A tryptophan on a surface loop marks this site on a CENP-V/GFA domain-containing protein from the Colletotrichum orbiculare species complex. Around it lie further loops and strands bearing leucine, valine and phenylalanine. All structures and binding effects described here were computed, not measured, and may be mistaken.

Target, possibly one domain of the full protein: MSADESAVTTGACSCGDIKYTFKGDALLTGLCHCLNCKRSSSNSFAANVIIPGETFQITSGKPTVYASNGGSGKETRLHFCGRCSSQIYAVSDVVPAFVFVKPGTFDDWELAQTKFKPKVEVWCARRLAWQAPVEGAASFDGNAPSEG

Starting design, a 63-residue minibinder: GDDDDDDDDDDEAMARMLKAIAERIIEEARKNPDSPENRQIIKYAEAMIESLEEFLRERRENG

A model of the two together, with the target as the first chain:
């Protein structure tokens, strides 16, 4: 008997208050090296596993939300644990049907280097010089629209 | 500072990048279109592109 239980991924914040699941594969796995992603994640980049929102659910706890605008008037909402600060997922009104899961919160950390290894890096012009590109990932330069 | 935020204020450039990425995802998935996983990925990538095109269209209308 082998149901198709296959593709359930689980995760939690550091203190365990917030837990979630999602089913299936990601549409996209990637790193973003833009300056806002660095600042908002307090990291060299933001890592995201992008999935359809219909496959994602919080199973325990209630995230705190920080809302911001990217200059376009479209809101981005970061959901994090108000107790331990772990970032869980973000949504953006530019692509409202999708959830950007933060893979550092996976219960099975190895999934971030196997099934959900980054396949794309964006804003690679801002990749820190001491960091090697992810092998096999497509790189998008993401230079600011030109100044000419 | 204002300088550091300029890249994020360029939501149009980000939307164009995500659209190009989604298009590449569709191209890759088309190599094995009989796969149920690839059909589902194409469906989701098309939905993402639709949202991005709507965003880009709205920005032009608000100029």
């Amino acid at each position: 008997m082998s149901a198709d239980e296959s593709a359930v991924t689980t995760g939690a914040c550091s203190c365990g208050d917030i837990k979630y699941t999602f089913k299936g594969d990601a549409l996209l796995t990637g790193l973003c090296h833009c300056l806002n992603c660095k600042r908002s994640s307090s990291n060299s980049f933001a890592a995201n596993v992008i999935i359809p929102g219909e496959t994602f659910q919080i199973t325990s706890g209630k995230p705190t939300v920080y809302a911001s605008n990217g200059g376009s008037g479209k809101e981005t909402r970061l959901h994090f644990c108000g107790r331990c600060s772990s970032q869980i997922y973000a949504v953006s009104d530019v692509v409202p049907a999708f959830v950007f899961v933060k893979p550092g919160t996976f219960d099975d950390w190895e999934l971030a280097q196997t099934k959900f290894k980054p396949k794309v890096e964006v804003w690679c012009a801002r990749r820190l010089a001491w960091q090697a590109p992810v092998e096999g990932a497509a790189s998008f330069d993401g230079n600011a629209p030109s100044e000419g | 500072g204002d300088d550091d935020d300029d890249d994020d204020d360029d939501d149009e450039a980000m939307a164009r990048m995500l659209k190009a990425i989604a298009e590449r995802i569709i191209e890759e998935a088309r190599k094995n279109p009989d796969s149920p996983e690839n059909r589902q990925i194409i469906k989701y990538a098309e939905a993402m592109i639709e949202s991005l095109e709507e965003f880009l269209r709205e920005r032009r209308e608000n100029g």

The binder's first helix ran past that tryptophan, target W123, and over target L28, V120 and F140. Its second helix lay along target F98, V95 and K74. A script made each variant from the parent sequence, meaning the best design up to that point. Mutations are always in the binder, and target residues are identified as such.

The first variant was D4→E/D7→N/Y44→F. D4 had touched target L35 and paired with target R39, D7 had been free, and Y44 had packed against target P52 and F98 while hydrogen bonding to E54. Predicted binding went down. F44 kept the packing but had no hydroxyl for target E54, and neither E4 nor N7 held a contact. Either lost polar interaction could have been responsible.

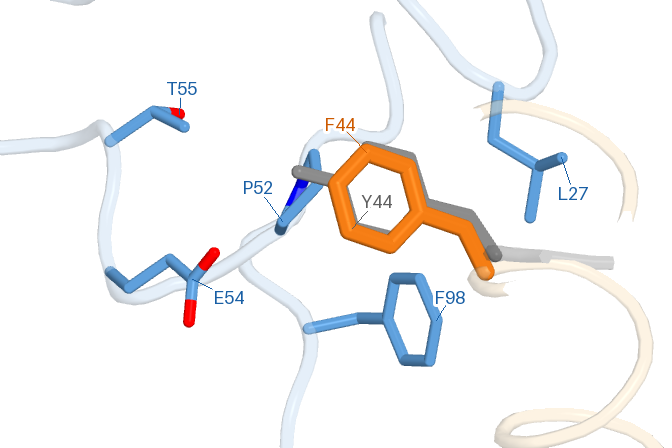
Y44→F beside target P52, E54 and F98, with the old side chain gray, the new one orange and target residues blue. Throughout, dashed lines are the polar contacts of just the one model drawn; the discussion ignores those that don't recur across predictions.

In A13→P/I21→E/M48→I, A13 had been free, I21 had rested on target L28, V120 and F140, and M48 on target L27 and F98. Introducing these mutations lowered predicted binding sharply. E21 occupied the same hydrophobic patch, where burying a carboxylate was probably costly. P13, which only grazed target W123, may also have strained the helix, while I48 kept the old contacts and added target V95.

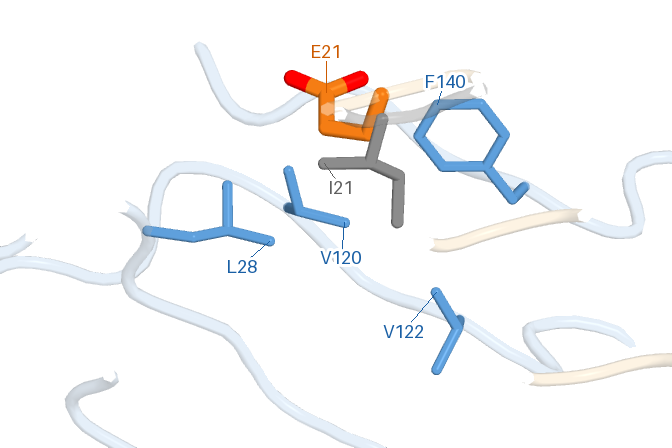
I21→E among target L28, V120, V122 and F140.

D8→V/D9→L replaced an aspartate that had brushed target G70 and G71 and another that had lain against G71. The modelled interaction was essentially unaffected, and the parent sequence stayed. V8 settled on target G70, L9 lost contact, and some packing on target L28 and F98 slipped. Neither aspartate seemed essential.

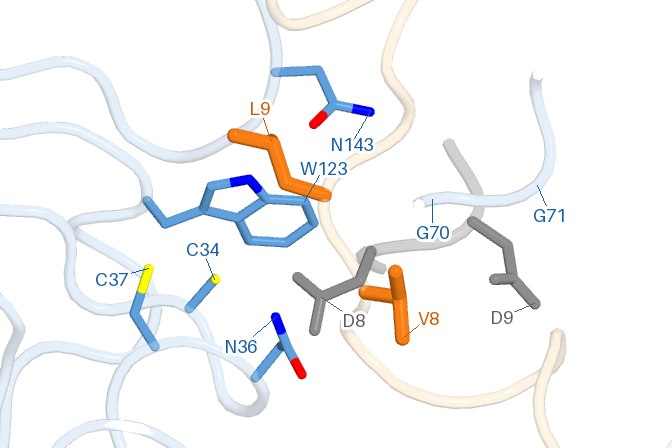
D8→V/D9→L near target G70 and G71.

Before D9→Y/I25→V/E58→K, D9 had touched target G71, I25 had covered target L27 and L28, and E58 had formed a salt bridge with target K74. The combination appeared detrimental to predicted binding. Y9 moved to target G70 and D7 reached target L35, but the shorter V25 only skimmed target L27 and K58 made no contact. Thinner packing and a lysine facing a lysine were both plausible causes.

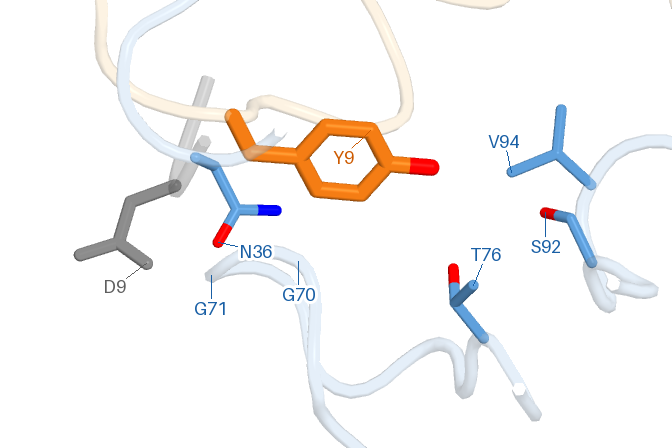
D9→Y near target N36, G70 and G71.

A13→V/Y44→W/M48→Y/S51→Y changed the free A13 and a run of second-helix residues: Y44 on target P52, E54 and F98, M48 on target L27 and F98, and S51 on target V95. Predicted binding fell steeply. The binder could not be placed reliably, so crowding by the larger rings was only a guess.

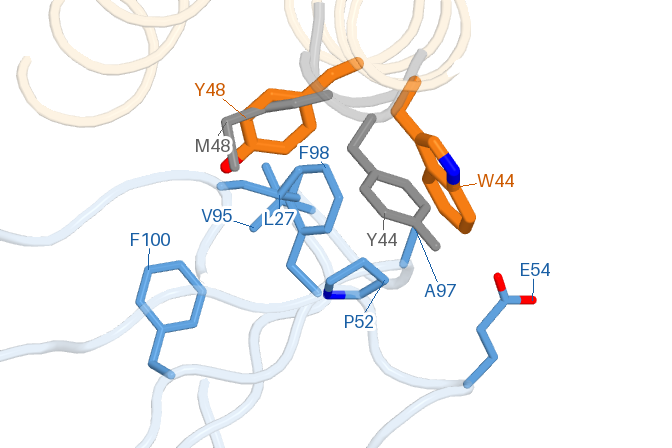
Y44→W/M48→Y with target L27, P52, E54 and F98.

I21→E/I41→V/Y44→F/L52→F altered I21 in its hydrophobic patch, Y44 beside target E54, I41 at the fringe of target L27, and L52 on target V95. These mutations greatly reduced expected binding. No trustworthy arrangement of the complex emerged, and contacts could not explain the loss, although E21 and F44 had each appeared in an earlier setback.

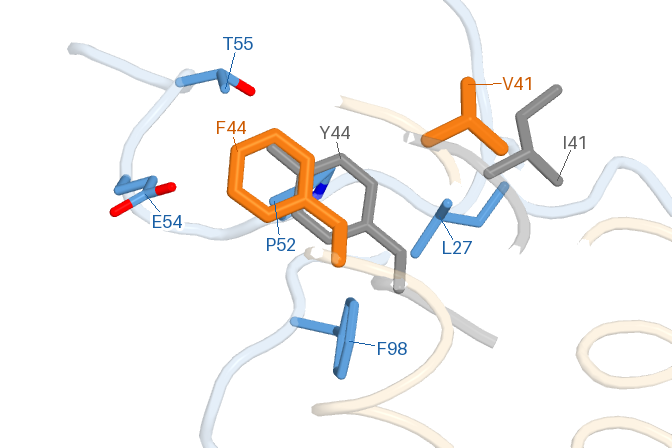
Y44→F/I41→V with target L27, P52, E54 and F98.

A13→Q/Q40→R/S51→Q put longer polar side chains at A13 and Q40, which had held no contact, and at S51, which had touched target V95. The predicted interaction benefited, and this variant became the parent sequence. Q13 lay across target W123 and the G142–P145 loop, hydrogen bonding to the backbone of G142 and N143. R40 formed a salt bridge with target E5. Q51 spanned target V95–A97 and bonded to the A97 backbone. Added reach to polar partners probably outweighed Y44's lost packing on target F98, though no mutation could be credited alone.

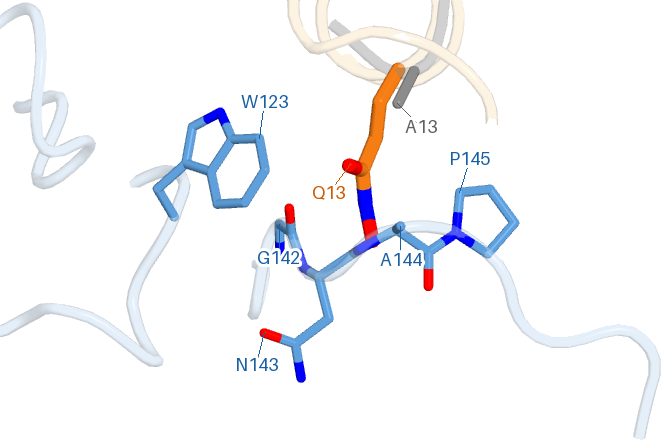
A13→Q beside target W123 and G142–P145.

Q13→T/K43→N/R59→S shortened that glutamine, a lysine that had grazed target E54, and an arginine resting on target S72. The set appeared inconsequential for predicted binding and was not kept. T13 still touched target W123 and G142 but made no hydrogen bonds, while N43 and S59 lost contact. The backbone bonds of Q13 therefore looked dispensable.

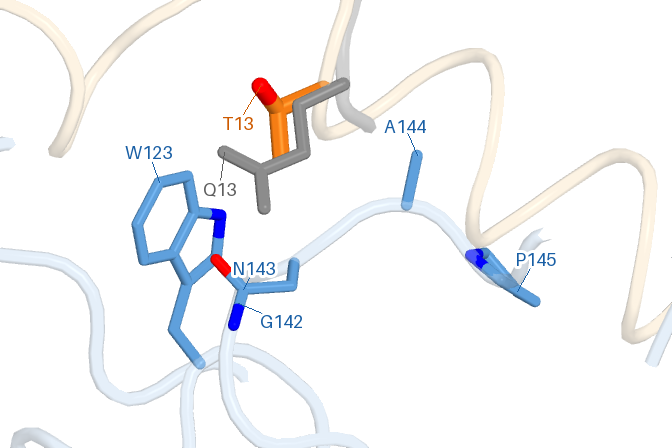
Q13→T beside target W123, G142 and N143.

In Q13→E/M14→I/I25→V/Y44→W, Q13 had lined the target's G142–P145 loop, M14 had touched target V122, I25 target L27, and Y44 target P52 and E54. Computed binding declined. E13 shifted to target N143 and the A144 backbone, and I14 and V25 made only glancing contacts. W44 packed on target P52, E54 and F98 without the hydrogen bond. Looser first-helix packing or that missing bond may have explained the decline.

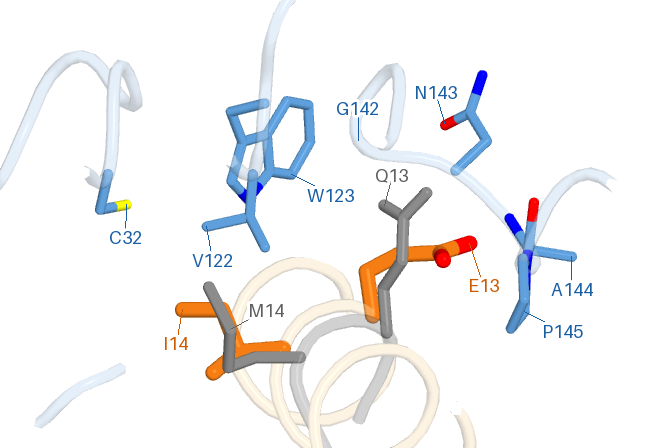
Q13→E/M14→I near target V122, W123, N143 and A144.

R24→L/R40→H/F55→Y/R59→L replaced the arginines on target F140, E5 and S72, respectively, and the phenylalanine on target S72, K74 and V94. Introducing them weakened predicted binding. L24, H40 and L59 all lost contact, and Y55 kept only target K74 and V94. Since R59 had been replaced before without evident cost, the other mutations were likelier causes.

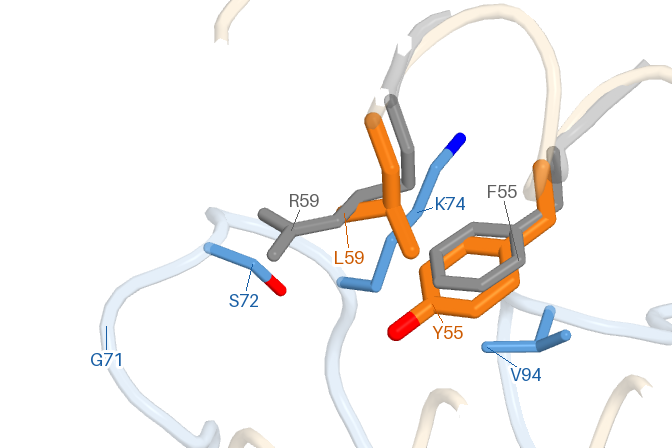
F55→Y/R59→L near target S72, K74 and V94.

D11→Y/R24→L/R40→A again changed the arginines on target F140 and E5, along with D11, which had hydrogen bonded to target S72. The modelled interaction suffered. Y11 merely brushed target S68, K74 and T76, and neither L24 nor A40 engaged the target. Both variants lacking these arginines had fared worse, suggesting that their reach mattered, but neither separated one from the other.

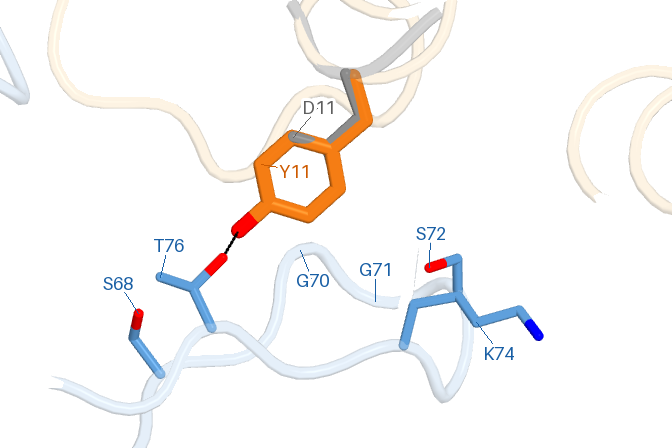
D11→Y near target S68, S72, K74 and T76.

Before D11→Q/Q13→H/A15→E/R40→K, D11 had bonded to target S72, Q13 to the backbone of target G142 and N143, and R40 to target E5, while A15 had grazed target V94. The set appeared strongly detrimental to predicted binding. H13 preserved the backbone bonds, but Q11 lost target S72, and K40 made no salt bridge despite its charge. E15 pressed a carboxylate against hydrophobic target V94, possibly adding to those losses.

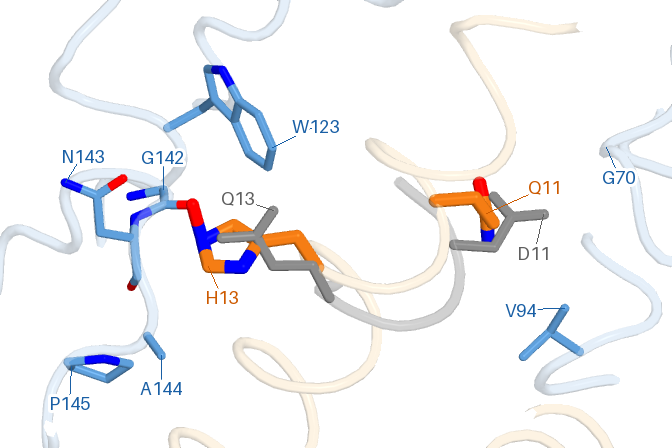
Q13→H/D11→Q with target V94, W123, G142 and N143.

D8→V/D11→E changed D8, by then out of contact, and D11, the partner of target S72. Predicted binding rose, and both mutations entered the parent sequence. E11 kept the hydrogen bond to target S72, added bonds to the backbone of G71 and S72, and packed on G70. The extra methylene apparently brought the carboxylate within reach of the loop's amides. V8 touched nothing steadily and had been part of a neutral variant, so E11 was the likelier contributor.

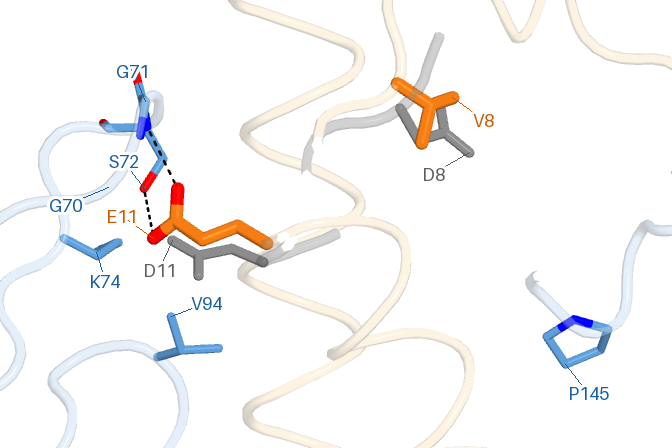
D11→E/D8→V near target G70, G71 and S72.

In D3→T/I25→W/Y44→A, D3 had been free, I25 had covered target L27 and L28, and Y44 had met target P52 and bonded to E54. These mutations cut expected binding severely. T3 stayed free, A44 hardly reached the target, and W25 traded target L27 for K119 while keeping L28. Contacts also slipped at target W123 and A97. Removing one ring and adding another elsewhere may have unsettled the fit of both helices.

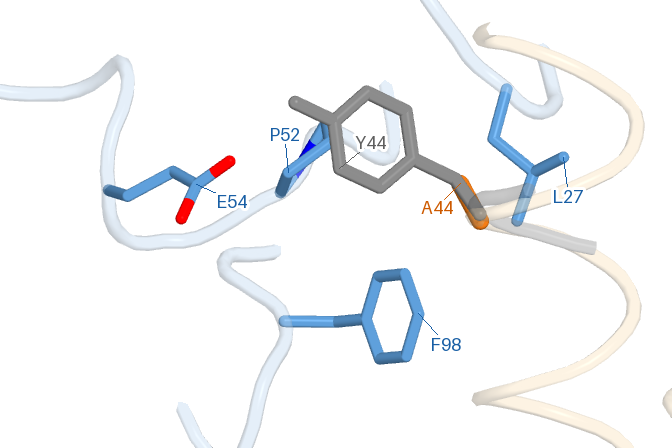
Y44→A beside target L27, P52, E54 and F98.

K19→R/E37→Y/I41→M/A47→I changed the free K19 and residues that had only skimmed the target: E37 at target D25, I41 at L27 and A47 at F98. The predicted interaction improved, making this the new parent sequence. R19 stayed free, but Y37 packed on target A3 and D25, M41 on target L27, and I47 on target F98. R40 gained a salt bridge to target D25, and Y44 reached target L27. Fuller packing and removal of an acid facing an acid probably helped, in unknown shares.

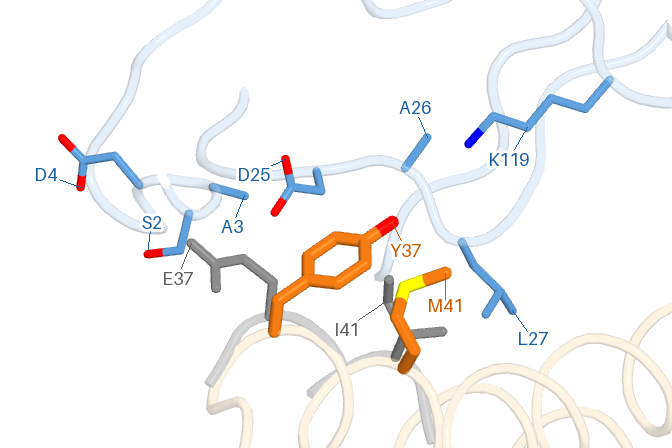
E37→Y/I41→M near target A3, D25 and L27.

For D10→H/M14→Q/E61→A, D10 had grazed target W123, M14 had packed on target V122 and W123, and E61 had been free. The set appeared neutral for predicted binding and was left behind. H10 lay against target C34 and W123, Q14 exchanged packing for a hydrogen bond to W123, and A61 stayed free. Gains and losses may have cancelled.

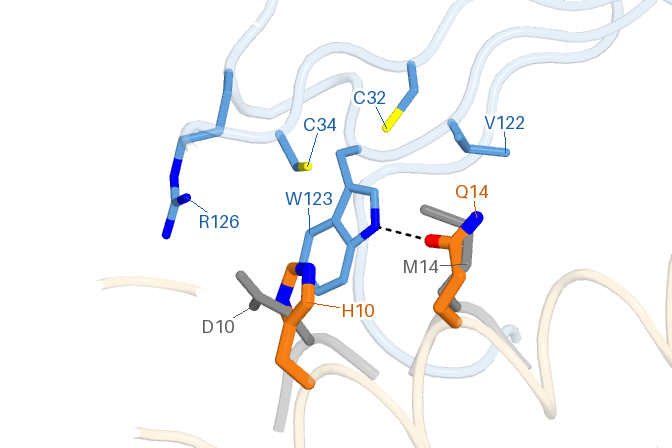
M14→Q/D10→H near target C34, V122 and W123.

D10→H/A20→E paired the same mutation beside target W123 with one at A20, which had held no contact. Predicted binding showed no real shift, so the parent sequence stood. H10 again met target C34 and W123, and E20 touched target F140. The contacts did not explain why this added packing brought no gain.

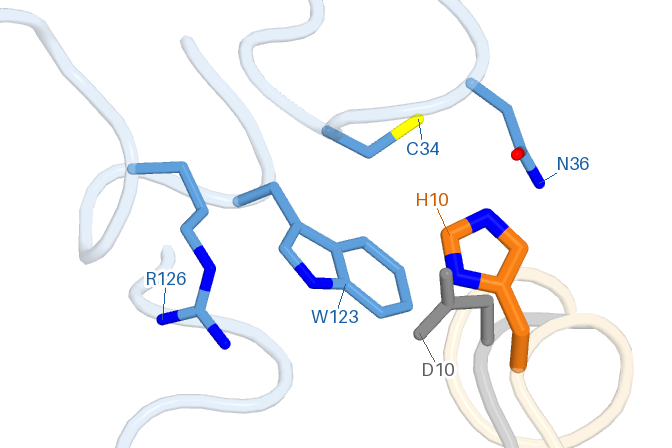
D10→H near target C34, N36 and W123.

D7→K/D10→H reversed the charge of the free D7 and again replaced the aspartate grazing target W123. Introducing the pair left computed binding about level, and it was not adopted. K7 found no partner, while H10 packed as before. Its repeated contact with target C34 and W123 seemed to add little.

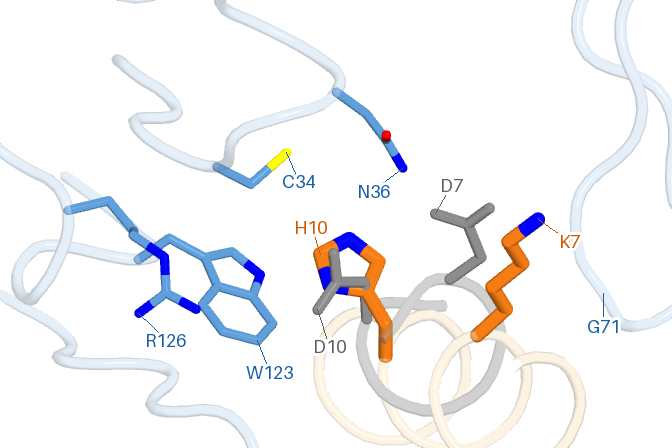
D10→H/D7→K near target C34, G71 and W123.

D6→P/N32→D changed a first-helix residue and a loop residue, neither of which had contacted the target. The modelled interaction was practically unchanged, as was the parent sequence. Both new residues also stayed off the interface, the probable reason for their lack of effect.

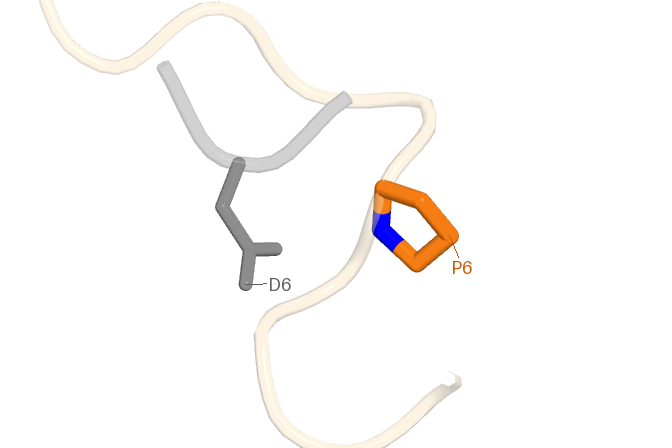
D6→P with the old binder laid onto the new pose and no target residue close enough to draw.

The best design overall carried D8→V/D11→E/A13→Q/K19→R/E37→Y/Q40→R/I41→M/A47→I/S51→Q. It was predicted to bind far better than the starting design, and its interface was modelled with confidence.

Final design: GDDDDDDVDDEEQMARMLRAIAERIIEEARKNPDSPYNRRMIKYAEIMIEQLEEFLRERRENG

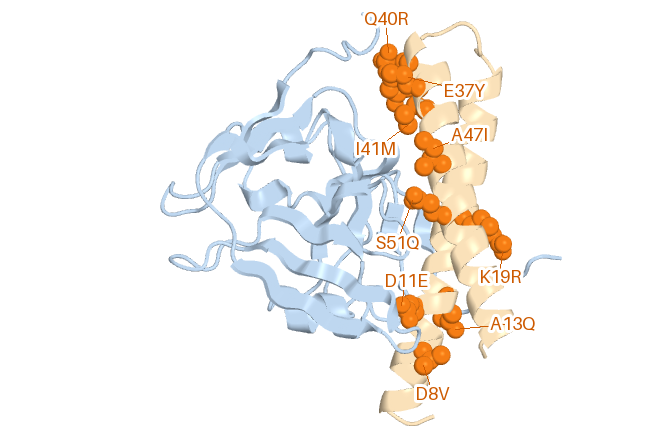
The whole final complex, with the target pale blue, the binder pale orange and side chains that differ from the start as orange spheres.

The predictions favored a hydrophobic centre bordered by long polar side chains, though most support came from grouped mutations. On the binder's first helix, I21 and I25 suited target L27, L28, V120 and F140, with R24 lying on F140. M17 packed on target V122 and W123 but was never varied. On the second helix, M41, I47, M48 and L52 covered target L27, F98 and V95, and F55 rested on target V94 and K74. Binder position 44 favored tyrosine, the only residue tried that both packed there and hydrogen bonded to target E54.

At the border, the favored binder residues were glutamate at 11 for the target's G70–S72 loop, arginine at 40 for target E5 and D25, tyrosine at 37 for target A3 and D25, glutamine at 51 for the target A97 backbone, and an acid at 58 for target K74. Binder position 13 accepted glutamine or threonine, and its backbone hydrogen bonds were absent from the final model. Mutations at binder positions 6–8, 10 and 32 seemed to matter little. The predictions argued against burying a charge at binder position 21, shrinking or enlarging I25, replacing Y44 or R40, losing the carboxylate at 11, and loading the second helix with several larger rings at once.